Designing a helical minibinder against a bacterial transporter

A phenylalanine, following two glycines in a short loop between helices, marks one end of the site on this target, a transporter from Alphaproteobacteria. The starting binder was a 64-residue chain with two helices.

Target sequence: MPQRLAHRSAADADLLSGKVVRERQIARLQADLAARASEARRIEAEVLPAAERTVALVREGFNRGGFSYLDVIEAQKVLIDARSRRLDALKAYHTHRAQLARLTGRHAALIPASETVR

Starting binder: SRAIEQLETLEEVIEIAVKNFDKKNGKDAKKLRKKIKKSLKDLRKAIEKEVKKEAIEEAEEEEE

Every structure and outcome described here was predicted by computation, and none was checked in the laboratory.

That phenylalanine is target F67. At the start, binder I14, A17, V18 and F21 from the first helix gathered around it, along with I36 from the second. The second helix then ran past target L57, T54 and A50 toward a charged region around R42, E39 and R36. Each design was made from the running best and compared with it.

When K53R and E57G were introduced late in the second helix, predicted binding held steady. Arginine, like lysine, lay against target R42, keeping two positive charges close. Glycine gave up a salt bridge to target R36 at no apparent cost. The starting binder remained the running best.

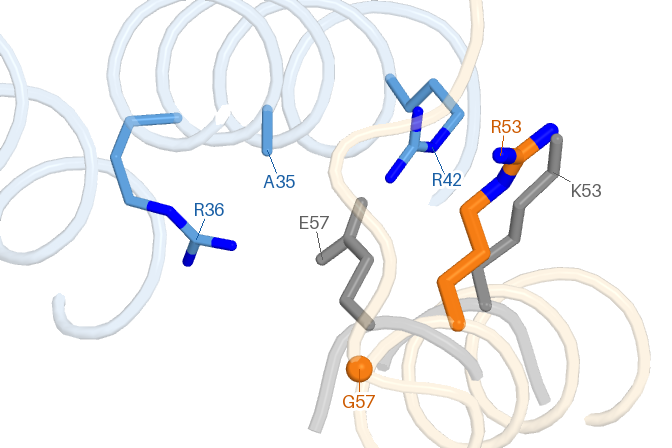
K53R and E57G near target A35, R36 and R42, with old side chains gray, new ones orange and target residues blue. Each close-up shows one of several predicted models, with close polar atoms joined by dashes; only those that persist from model to model count as bonds in the text.

In the T9S and E57L variant, modelled recognition of the target was intact. Serine on the first helix made a hydrogen bond to target E74, which threonine had only grazed, while leucine lost the salt bridge to target R36. Neither mutation was kept.

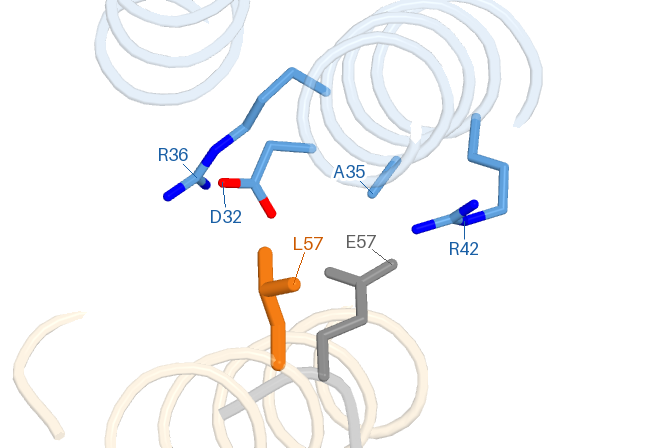
E57L beside target D32, A35, R36 and R42.

The verdict on S39Q with E57Y was reduced predicted binding. Binder S39, midway along the second helix, had hydrogen-bonded to target T54. Glutamine also reached target A50, R53 and L57, and tyrosine lay against A35 and R36, but binder L40 and A46 each lost packing. Since other replacements at position 57 were tolerated, I suspect the longer glutamine fitted poorly between the helices. The pair was dropped.

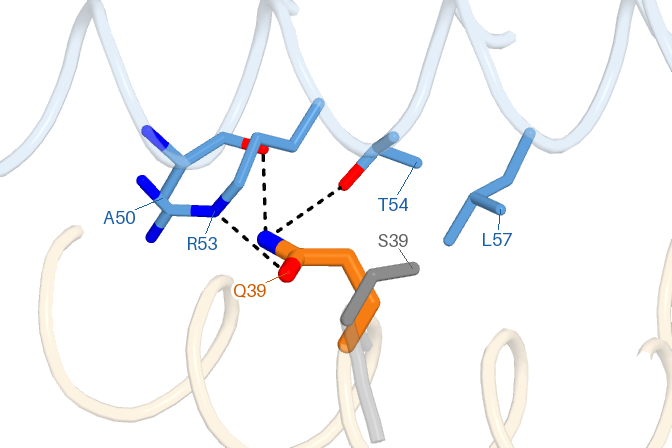
S39Q among target A50, R53, T54 and L57.

The computed outcome of V13K with K35F was a large loss of binding. On the first helix, valine against target D71 became lysine against E74, without a salt bridge. On the second, phenylalanine touched target L57 as lysine had. The contacts do not explain so large a drop, and both mutations were discarded.

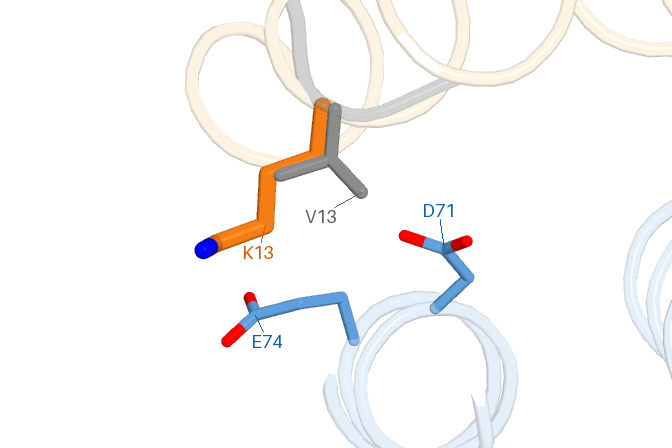
V13K beside target D71 and E74.

The F21M and L32F form of the binder was predicted to grip the target more tightly. Early in the second helix, F32 kept leucine's contacts with target L57, E60 and R64 and added G61 and F67. Methionine stayed against target G66 and F67 but lost R64. A broad ring plausibly suits the space over a glycine, although the two mutations were not separated. This became the running best.

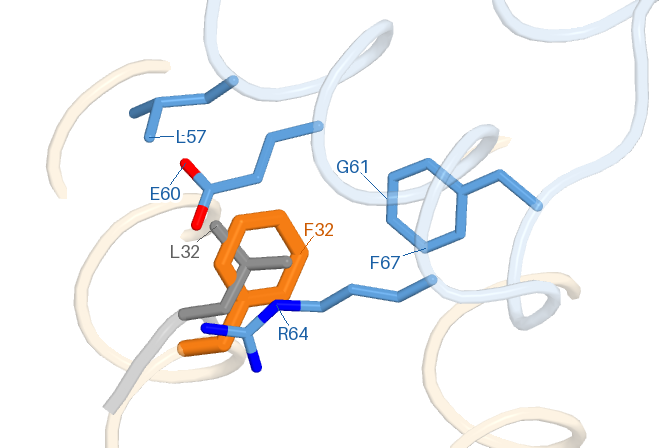
L32F among target L57, E60, G61, R64 and F67.

Predicted binding after V18L and E50S was about the same. Leucine met target F67 just as valine had. On the second helix, serine traded a salt bridge to target R42 and nearby packing for a hydrogen bond to R85, and removed a negative charge near E39. Those effects may have cancelled, and neither mutation was retained.

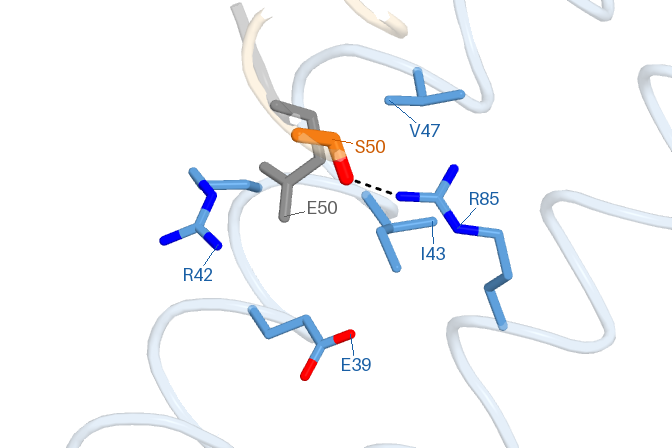
E50S with target E39, R42, I43, V47 and R85.

When E50S was paired with E57S, the model showed steady binding. Binder S50 again bonded to target R85, while S57 gave up salt bridges to target R36 and R42. Binder E64 picked up one with target R28. This charged end seemed able to swap partners cheaply, and the running best stood.

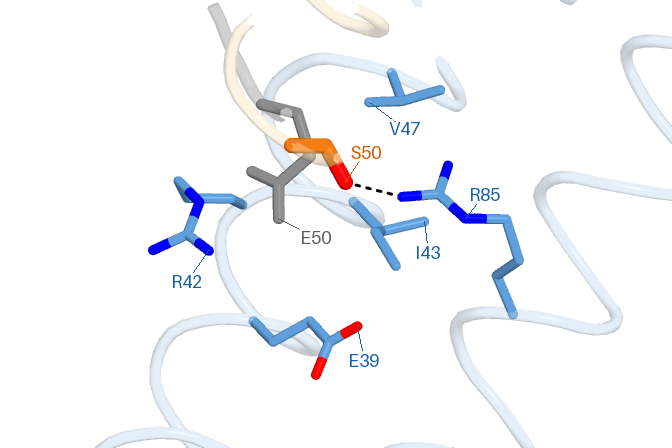
E50S and the surrounding target residues, including E39, R42 and R85.

In the K35E and L43A variant, predicted recognition was far poorer. Binder L43, in the middle of the second helix, had nestled among target A50, A51, T54 and V78, whereas alanine reached only A50. Glutamate largely withdrew from target L57. An unfilled hydrophobic hollow is a likely cause, but position 35 may have contributed. Neither mutation went forward.

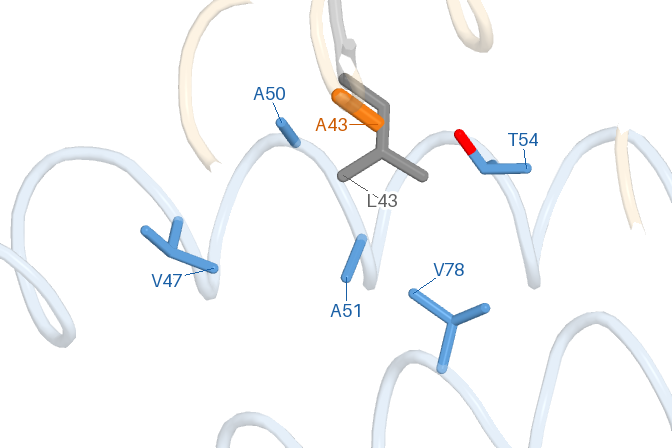
L43A facing target V47, A50, A51, T54 and V78.

The verdict on M21F with K24I was improved binding in the model. The restored phenylalanine lay against target G61, R64 and F67. Near the end of the first helix, isoleucine rested on target G65, where lysine had found no stable partner. Binder N20 now touched target G66, and binder N25 hydrogen-bonded to the G65 backbone, although binder F32 and S39 lost some contact. Glycines leave their backbone accessible, so fuller coverage of this loop probably helped. The pair entered the running best.

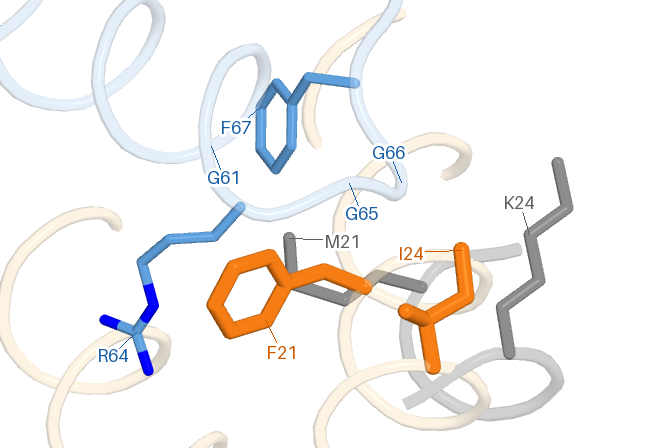
M21F and K24I beside target G61, R64, G65, G66 and F67.

The outcome of S39G with E61D was no real change in computed binding. Glycine lost the hydrogen bond to target T54, and aspartate, near the binder's tail, remained close to the like-charged target D32. Set beside the glutamine result, this suggests that smallness mattered more at position 39 than the hydrogen bond. Neither was adopted.

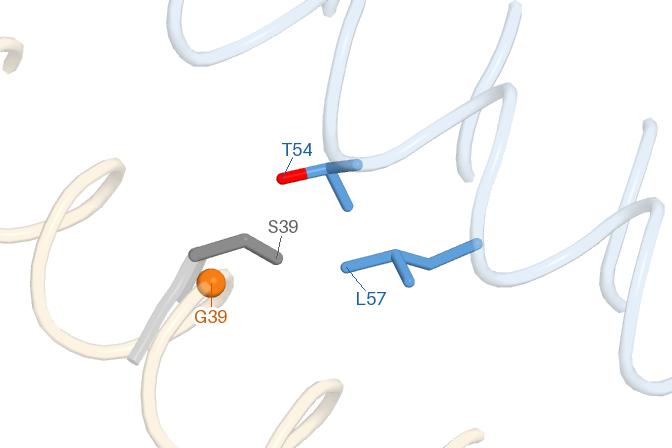
S39G opposite target T54 and L57.

The F21Q and A46Y form was predicted to hold the target far less tightly. The binder could not be placed reliably, so there were no new contacts to interpret. A polar amide had replaced the ring against target F67, and a bulky tyrosine had replaced the second-helix alanine facing target E46 and V47. Either could have disturbed the fit, and both were discarded.

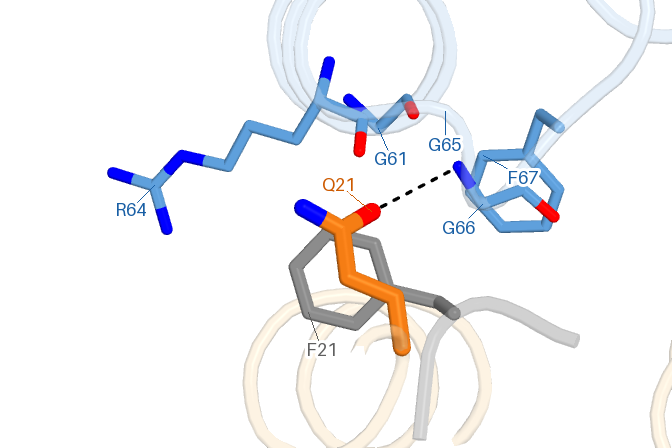
F21Q with target G61, R64, G65, G66 and F67.

Modelled binding after I24V and K53R was essentially the same. Valine still covered target G65, suggesting that a smaller branched side chain sufficed there, and arginine again sat beside target R42. The running best kept I24 and K53.

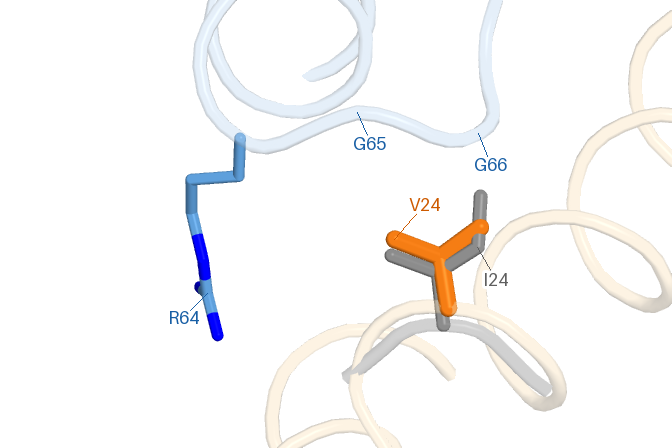
I24V next to target R64, G65 and G66.

Introducing I14V and N25Q in the first helix gave looser predicted binding. The shorter valine kept target F67 but no longer reached V58, and the longer glutamine lost the hydrogen bond to the target G65 backbone. Binder N20 and I24 also came away from the loop. Each mutation differed by a single carbon, hinting that reach mattered here, though I cannot say at which position. Both were dropped.

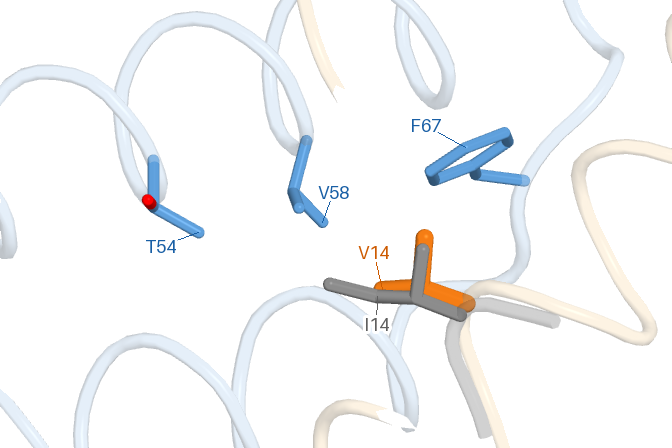
I14V near target T54, V58 and F67.

In the L7F and K53F variant, computed recognition was preserved. On the first helix, leucine had only brushed target V78, and phenylalanine found no lasting contact. F53 lay against target R42 without the charge repulsion, but binder R2 lost its salt bridge to target D81 and binder L43 lost target V78. The running best was unchanged.

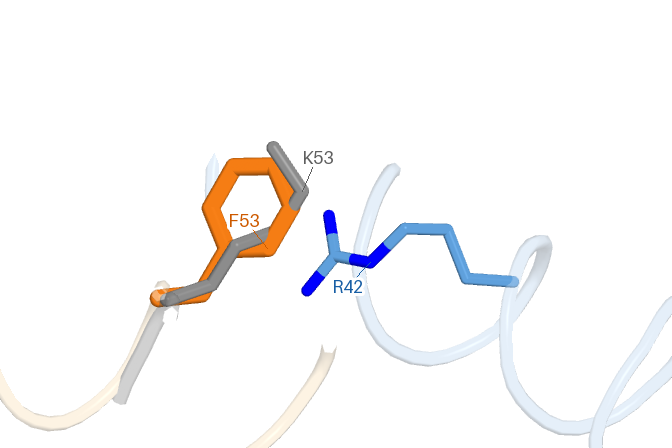
K53F alongside target R42.

The verdict on Q6W with A17I, both in the first helix, was sharply reduced predicted binding. Glutamine had skimmed target K77, V78 and D81, whereas tryptophan settled against I43, V47, A82 and R85. Binder position 17 moved from target F67 to V58, and binder L10 left target E74 and A75. The helix had apparently shifted, perhaps to accommodate the added bulk. Neither mutation survived.

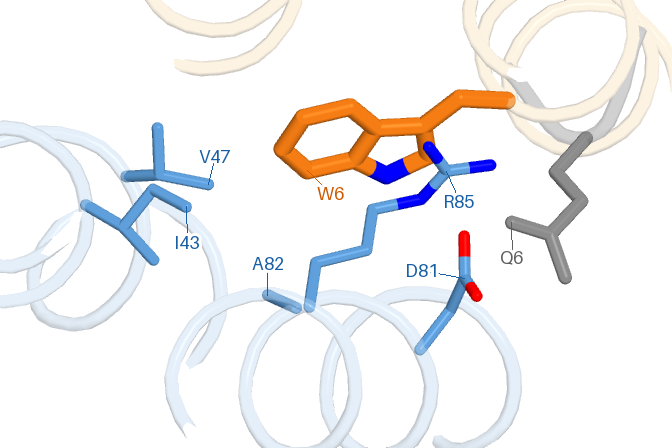
Q6W near target I43, V47, D81, A82 and R85, with the old binder laid onto the new pose.

The expected outcome of D42E with I47L, both in the second helix, was little change in binding. Glutamate preserved the salt bridge to target R53, and leucine leaned on target V47, which isoleucine had scarcely reached. These conservative mutations were not carried forward.

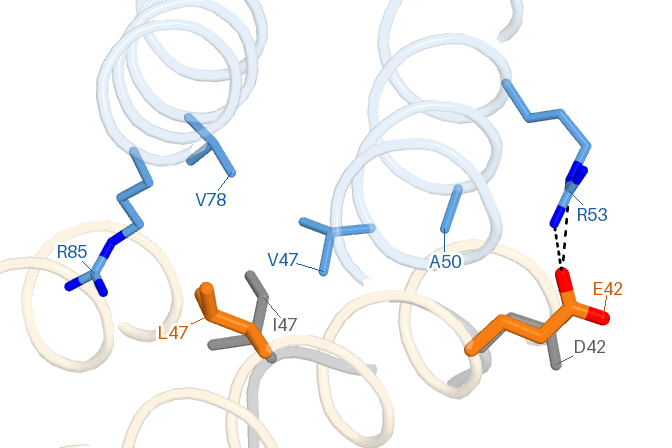
D42E and I47L with target V47, A50, R53, V78 and R85.

The A17G and I36M form gripped the target about as tightly in the model. Methionine reproduced isoleucine's hydrophobic contacts with target L57, V58 and F67, while glycine only grazed the loop. Binder F21 lost target F67 and binder N25 lost its hydrogen bond, so neither contact appeared indispensable. The running best stayed in place.

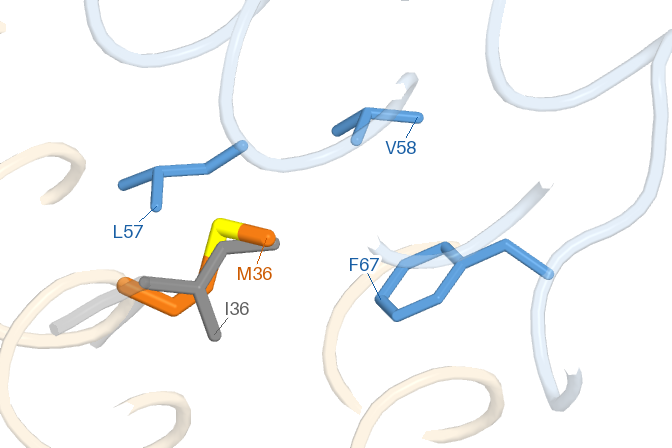
I36M against target L57, V58 and F67.

The best design overall came from M21F with K24I. Because position 21 had returned to phenylalanine, it differed from the start only by K24I and L32F. It was predicted to bind better than the starting binder, with a confidently modelled interface.

Final binder: SRAIEQLETLEEVIEIAVKNFDKINGKDAKKFRKKIKKSLKDLRKAIEKEVKKEAIEEAEEEEE

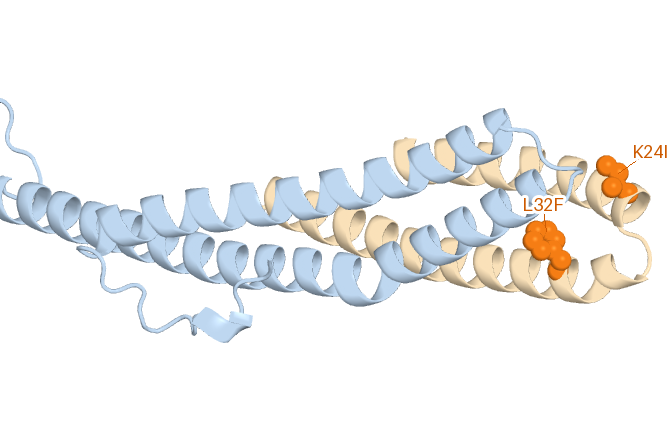
The whole final complex, with the target pale blue, the binder pale orange and the K24I and L32F side chains as orange spheres.

For this target, the predictions favored a binder that enclosed F67 and covered the adjoining glycines. On the binder, that meant aromatic rings at 21 and 32, a branched hydrophobic residue at 24, isoleucine at 14, isoleucine or methionine at 36, and asparagine at 25 within reach of the loop backbone. Farther along, they favored binder L10 and L43 against the nonpolar surface around target V78, with V13 and K35 left in place and small side chains at 17, 39 and 46.

The changes to avoid, with the caution that each came paired with another, were added bulk at those small positions or at 6, shorter side chains at 14 or 43, a charge at 13 and a polar residue at 21. Binder positions 50, 53, 57 and 61 were mostly forgiving, but adjusting their charges brought no predicted benefit. The modelled gains came with closer hydrophobic coverage in and around the target's loop.